Side-chain changes in a minibinder against small ribosomal subunit protein uS9

Target, uS9: MSDYIIKVGKRKTAIARAIIRKGSGKFLINGYPIELYPIEILREKMLEPIRILGDRSKEIDIDVNVHGGGNTGQADATRTAMAKAIIEYFKDSDLEAEIRAYDRSMLVNDVRRKMPKKPMGYGARAKRQKSYR

Starting binder, 79 residues: SDEMEVMLNALEEFLEDYRENNPDLVDQFLEDMREAAEAGDLERVREVLEEFIDNAPGLKEPYIQGIREIVQLYVEAQQ

The predicted pose of the binder on its target:
């Protein structure tokens, strides 16, 4: 049984790696405590998985390294990596359901950055709204 | 081992986008890494990583930094 779990989060060109292990509630981004992150809206975004987790957050440490992209992309990638990490660590289906109910985008990749795979003849000529969002 | 599987799963997840255009290269990397780790050969683990980096066209620096960190964590866990 490994002492740690690694999960990955991505947003645009930003990519984050979260290491989760038994701990005391220490949460780092690139070596800095996330709760001291200077941009409040991004700080609160990154802490969302921890707030959903509640008191159990004091049982773990999460160390996030993130590279690429800008501040918003890095915060999004970090949030996703942390959410995936706590889901895998606790293996708690109620926790996973709470995260999905809060914001499903925490657990999915952002596909808006990719070019369409098809030649221009698909999207540009067929005036269609893809369906639902 | 559990730690080997943690590393290999993380590497695969990290390289998911790169694999779309380089499937054979990534698949060979993951296979060679598994063989090296199963053999307990940490020097070979590092060699496999650096050979992949040296021969991976278009692999961007954030990805290089990340896979180095993932492999380093594994190596440290074995020592």
């Amino acid at each position: 049984m490994s002492d740690y779990i690694i999960k990955v989060g991505k947003r645009k060109t930003a990519i984050a790696r979260a290491i989760i292990r038994k701990g005391s509630g220490k949460f780092l981004i690139n070596g800095y405590p996330i709760e001291l992150y200077p941009i409040e809206i991004l700080r609160e975004k990154m802490l969302e998985p921890i707030r959903i987790l509640g008191d159990r957050s004091k049982e773990i440490d999460i160390d996030v390294n993130v590279h690429g992209g800008g501040n918003t992309g890095q915060a999004d990638a970090t949030r996703t990596a942390m959410a995936k990490a706590i889901i895998e660590y606790f293996k708690d289906s109620d926790l996973e359901a709470e995260i999905r109910a809060y914001d499903r985008s925490m657990l999915v990749n952002d596909v808006r950055r990719k070019m369409p795979k098809k030649p221009m003849g698909y999207g540009a000529r067929a005036k269609r709204q893809k369906s639902y969002r | 081992s559990d730690e080997m599987e943690v590393m290999l799963n993380a590497l695969e997840e990290f390289l998911e986008d790169y694999r779309e255009n380089n499937p054979d290269l990534v698949d060979q990397f993951l296979e060679d890494m598994r063989e090296a780790a199963e053999a307990g050969d940490l020097e070979r683990v590092r060699e496999v990583l650096e050979e992949f980096i040296d021969n991976a066209p278009g692999l961007k620096e954030p990805y290089i930094q990340g896979i180095r960190e993932i492999v380093q964590l594994y190596v440290e866990a074995q020592q």

The site lay mainly on strands of the target, where Ile6, Val8, Ile15 and Ile19 offered a nonpolar surface alongside Tyr4, Lys10, Arg17, Asn65, His67 and Lys84. The binder met it with helices 1 and 4. All structures and binding effects described here were computed, and none was measured experimentally. Each round began from the best design so far and was compared with it.

Round 1. In binder helix 1, glutamate 3, which rested against target Tyr4, was changed to phenylalanine. The change was predicted to hurt binding badly and was dropped. No reliable bound structure emerged, so contacts could not explain the loss.

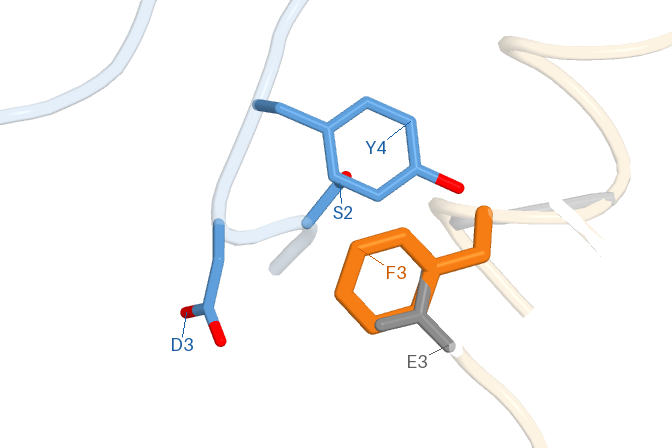
Binder glutamate 3 (gray) to phenylalanine (orange), with target Ser2, Asp3 and Tyr4 in blue. Here and below, any dashes link polar atoms that lie close in one sampled model; the text follows the consensus of the predictions, so the two can differ.

Round 2. In binder helix 4, glycine 66, which only grazed target His67, was changed to leucine. The variant's modelled grip was far looser than before, and glycine stayed. The binder could not be placed with certainty, possibly because leucine needed more room than this spot offered.

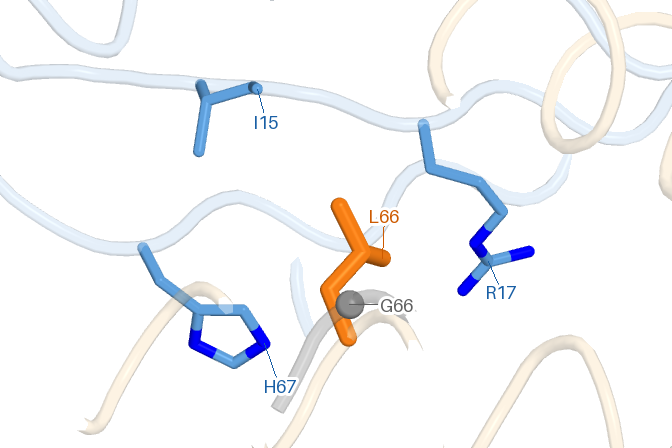
Binder glycine 66 to leucine, with target Ile15, Arg17 and His67.

Round 3. Binder glutamate 69, a helix 4 residue hydrogen-bonded to target Asn65 and His67, was changed to tyrosine. Introducing tyrosine sharply lowered the predicted affinity, and the starting design stood. The bound arrangement was uncertain, but a bulky ring may have been unable to replace the carboxylate's polar contacts.

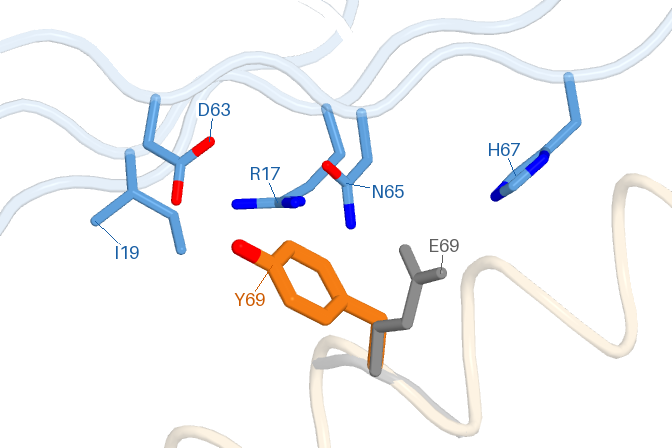
Binder glutamate 69 to tyrosine, with target Arg17, Asn65 and His67.

Round 4. Binder proline 62 was changed to asparagine, glycine 66 to threonine and glutamate 69 to aspartate. On the target, the proline had leaned on His67 and Gly68, the glycine had grazed His67, and the glutamate had hydrogen-bonded to Asn65 and His67. Carrying these changes, the modelled complex appeared more stable, and the variant became the best design so far. In a shifted pose, binder Asn62 hydrogen-bonded to the backbone of target Thr13 and, through its own backbone, to target His67. Binder Asn62 and Thr66 met target Ile15, while binder Asp69 formed a salt bridge with target Arg17. Binder Phe14 and Tyr63 gained hydrogen bonds to target Lys10, although some packing was lost elsewhere. The new polar pairings and coverage of Ile15 plausibly helped, but no single change could be credited.

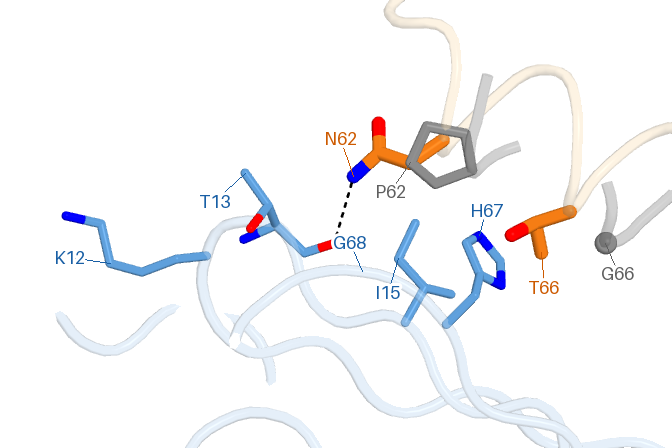
Binder proline 62 to asparagine and glycine 66 to threonine, with target Thr13, Ile15, His67 and Gly68.

Round 5. In binder helix 1, glutamate 13 was changed to leucine, aspartate 17 to serine and arginine 19 to serine. The glutamate had formed salt bridges with target Lys7 and Lys84, and the aspartate with target Lys10, while the arginine lay near the like charge of target Arg128. The computed interaction was greatly weakened, and the changes were discarded. No clear binding mode remained, suggesting that losing the acids outweighed any relief of repulsion.

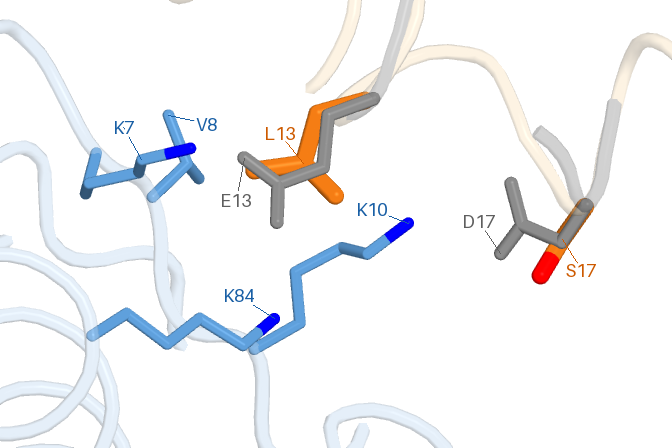
Binder glutamate 13 to leucine and aspartate 17 to serine, with target Lys7, Lys10 and Lys84.

Round 6. Binder phenylalanine 14, in helix 1, was changed to tyrosine, glutamine 65 to tyrosine and aspartate 69 to threonine. On the target, the phenylalanine had contacted Val8, Lys10 and Ile15, the glutamine had touched His67, and the aspartate had paired with Arg17. With these changes, binding was expected to be far poorer, and none was kept. The complex could not be modelled reliably; added bulk and the missing salt bridge were both possible causes.

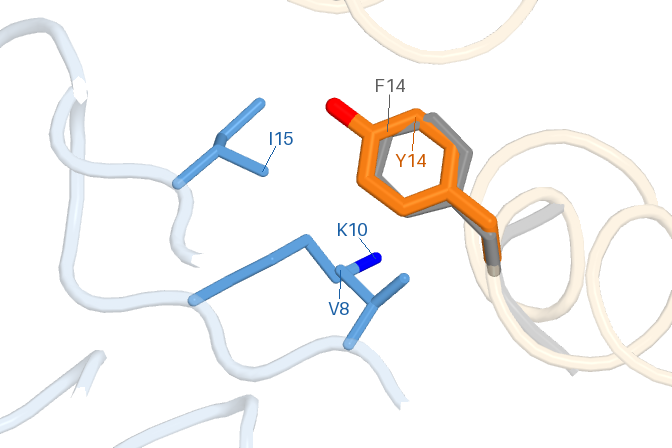
Binder phenylalanine 14 to tyrosine, with target Val8, Lys10 and Ile15.

Round 7. Binder aspartate 2 was changed to glycine, glutamine 65 to isoleucine and aspartate 69 to proline. The first had hydrogen-bonded to the backbone of target Met1 and Ser2, and the others had engaged target His67 and Arg17, respectively. The set was predicted to hurt binding and was dropped. The binder shifted, and its Gly2 made no lasting contact. Its Ile65 still touched target His67, while its Pro69 met target Arg17 without a salt bridge. Lost polar contacts, or strain from proline within helix 4, may have been responsible.

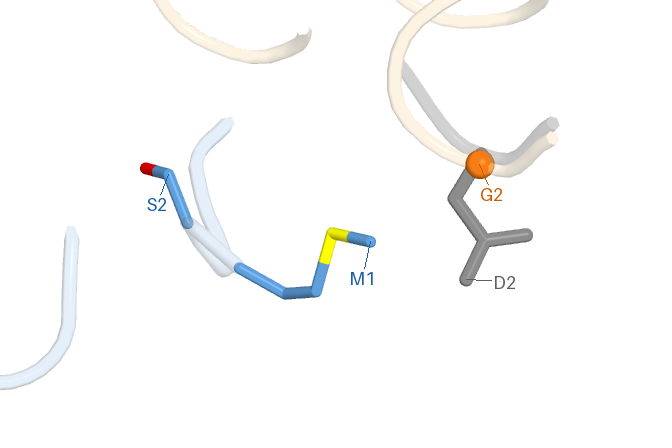
Binder aspartate 2 to glycine, with target Met1 and Ser2.

Round 8. In binder helix 1, aspartate 2 was changed to glutamate, glutamate 3 to aspartate and valine 6 to isoleucine. The original aspartate had held target Met1 and Ser2, the glutamate had touched target Tyr4, and the valine had lain against target Tyr4 and Ile6. The variant's computed grip was looser, so it was set aside. In a shifted pose, the isoleucine kept the valine's partners and binder Asp3 hydrogen-bonded to target Ser2 and Tyr4, but binder Glu2 scarcely met the target. Losing the hold of binder Asp2 perhaps cost more than the new bonds returned.

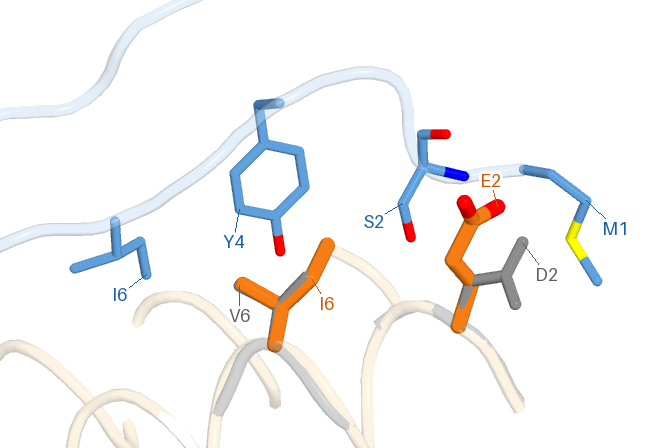
Binder valine 6 to isoleucine and aspartate 2 to glutamate, with target Met1, Ser2, Tyr4 and Ile6.

Round 9. In binder helix 4, tyrosine 74, which lightly brushed target Tyr4, was changed to arginine. Introducing arginine lowered the predicted affinity, and tyrosine was retained. The arginine found no stable partner on the target, although binder Thr66 gained a hydrogen bond to target His67. These contacts did not readily explain the decline.

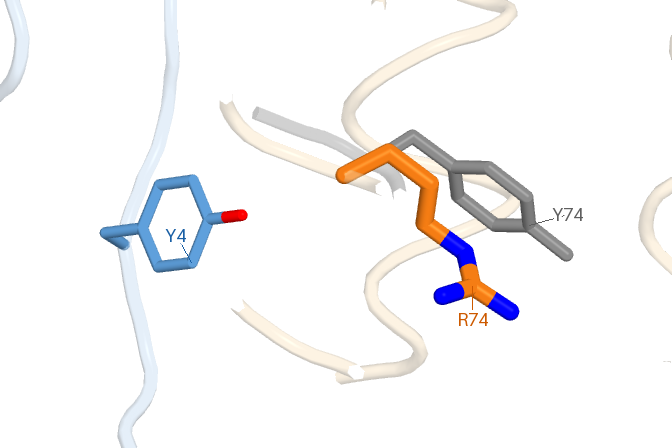
Binder tyrosine 74 to arginine, with target Tyr4.

Round 10. Binder glutamate 13, the salt-bridge partner of target Lys7 and Lys84, was changed to lysine. Carrying lysine, the modelled complex appeared far less stable, and the change was rejected. No dependable pose was found, probably because charge reversal turned attraction into repulsion.

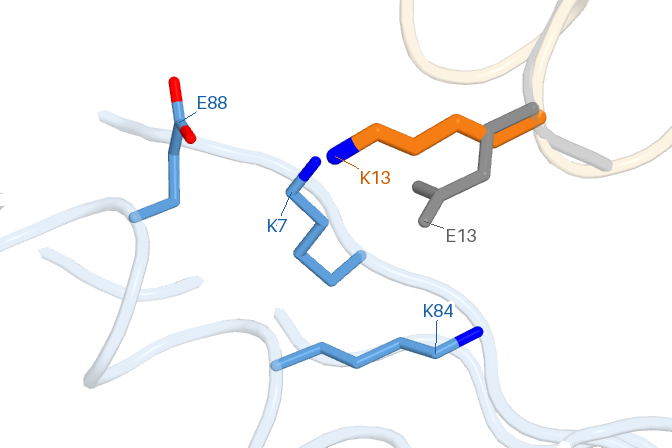
Binder glutamate 13 to lysine, with target Lys7, Lys84 and Glu88.

Round 11. Binder valine 6 was changed to tyrosine, arginine 19 to glutamine and asparagine 62 to tyrosine. On the target, the valine had touched Tyr4 and Ile6, the arginine had lain near Arg128, and the asparagine had engaged Thr13, Ile15 and His67. The predicted interaction was severely weakened, and the variant was abandoned. Its placement was unresolved, though either new ring might have crowded the interface.

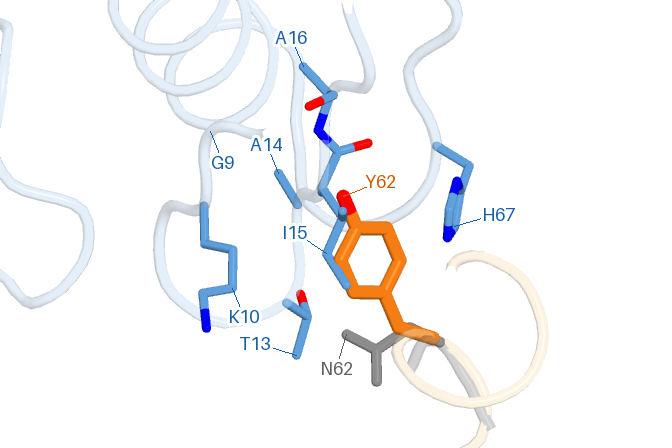
Binder asparagine 62 to tyrosine, with target Lys10, Thr13, Ile15 and His67.

Round 12. Binder phenylalanine 14 was changed to alanine. It had lain against target Val8, Lys10 and Ile15, with a backbone hydrogen bond to that lysine. With alanine, binding was expected to be better, and this became the best design so far. Binder Ala14 touched only target Val8, and the pose shifted. Binder Glu13 now packed against target Val8 and hydrogen-bonded to its backbone, while its own backbone bonded to target Lys10. Hydrogen bonds from binder Asn62 to target His67 and from binder Tyr63 to target Lys10 were lost. Removing the ring may have let helix 1 settle more snugly against the strand.

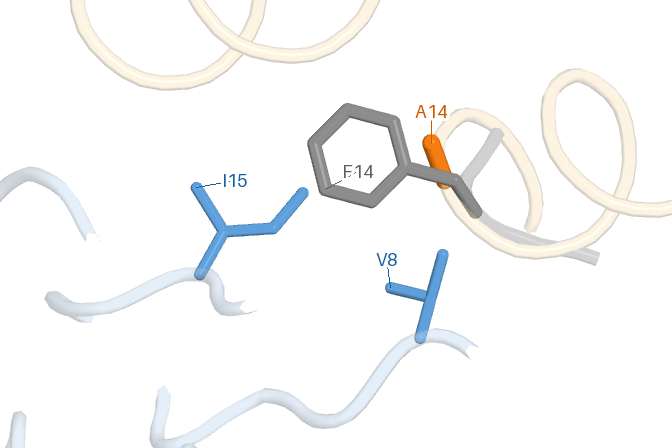
Binder phenylalanine 14 to alanine, with target Val8 and Ile15.

Round 13. In binder helix 4, leucine 73, which contacted target Ile6 and Ile19, was changed to isoleucine. The change was predicted to help binding and was carried forward. Isoleucine kept those partners and also reached target Tyr4 and Arg17. Because the side chains are isomers, the gain probably came from shape, with branching nearer the backbone suiting this surface.

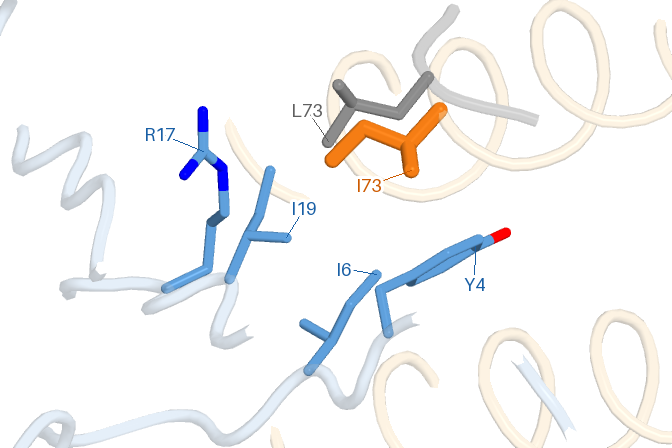
Binder leucine 73 to isoleucine, with target Tyr4, Ile6, Arg17 and Ile19.

Round 14. Binder glutamate 3 was changed to serine, glutamate 13 to glutamine and aspartate 17 to asparagine. The first had touched target Tyr4, the second had bridged target Lys7 and Lys84, and the third had paired with target Lys10. The variant's modelled grip was looser, and the acids were retained. Binder Gln13 hydrogen-bonded to the backbone of target Ile6 and Val8, but binder Ser3 and Asn17 made only glancing contact. The lost salt bridges likely mattered, despite a new one between binder Glu16 and target Lys10.

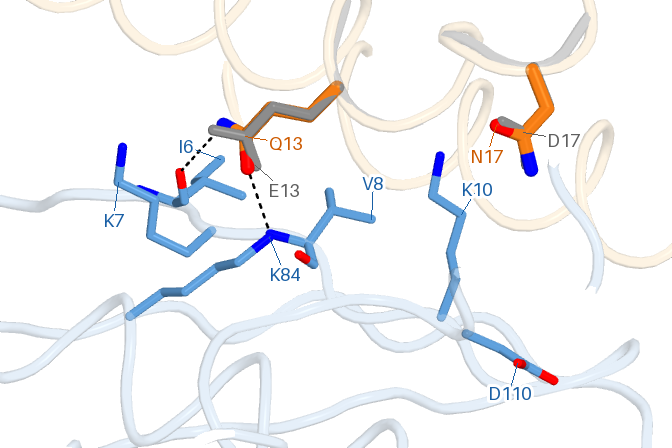
Binder glutamate 13 to glutamine and aspartate 17 to asparagine, with target Ile6, Lys7, Val8, Lys10 and Lys84.

Round 15. Binder valine 6, seated against target Tyr4, Ile5 and Ile6, was changed to tryptophan. Introducing tryptophan greatly lowered the computed affinity, and valine stayed. No trustworthy complex emerged; the indole ring was presumably too large for the space.

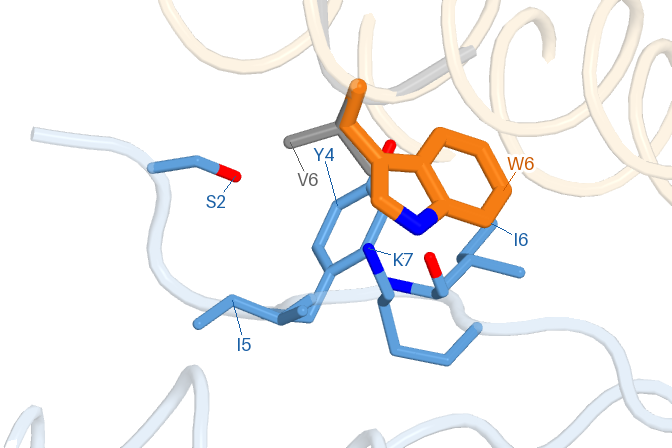
Binder valine 6 to tryptophan, with target Tyr4, Ile5 and Ile6.

Round 16. Binder glutamate 13, which paired with target Lys7 and Lys84 and bonded to the backbone of target Val8, was changed to tyrosine. Carrying tyrosine, the predicted complex appeared far less stable, and the change was dropped. The geometry was uncertain, but a neutral ring could not have supplied the salt bridges, which likely contributed.

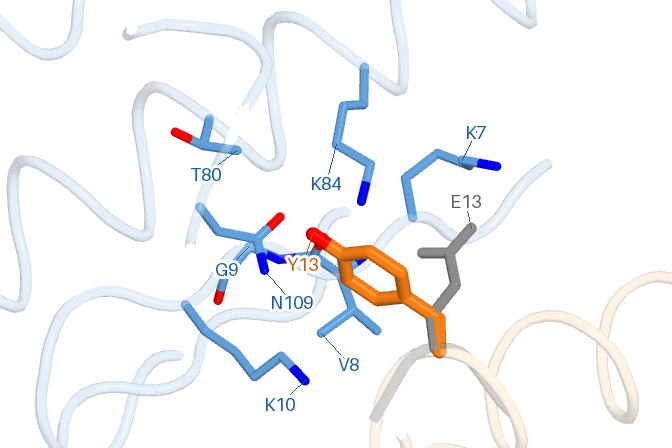
Binder glutamate 13 to tyrosine, with target Lys7, Val8, Lys10 and Lys84.

The best design overall came from round 13 and was predicted to bind far better than the start, with a confidently modelled interface. Its new residues were Ala14, Asn62, Thr66, Asp69 and Ile73.

Final binder: SDEMEVMLNALEEALEDYRENNPDLVDQFLEDMREAAEAGDLERVREVLEEFIDNAPGLKENYIQTIRDIVQIYVEAQQ

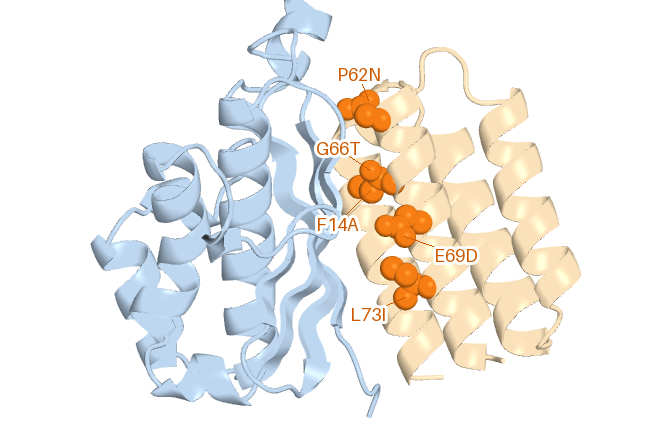
The final complex, with the target in pale blue, the binder in pale orange and side chains differing from the start as orange spheres.

Overall, the predictions favored compact nonpolar side chains against the target's strands: binder Val6 and Ile73 around target Tyr4 and Ile6, and binder Ala14 at target Val8. Around these they favored acids facing basic residues, most clearly binder Glu13 at target Lys7 and Lys84. Support for binder Asp17 at target Lys10, Asp69 at target Arg17 and Asp2 at the target's amino terminus came only from grouped changes, as did support for the small polar Asn62 and Thr66 beside target Ile15. The predictions disfavored aromatic replacements at binder positions 3, 6, 13 and 69, leucine at 66, arginine at 74, and removal or reversal of the negative charge at 13.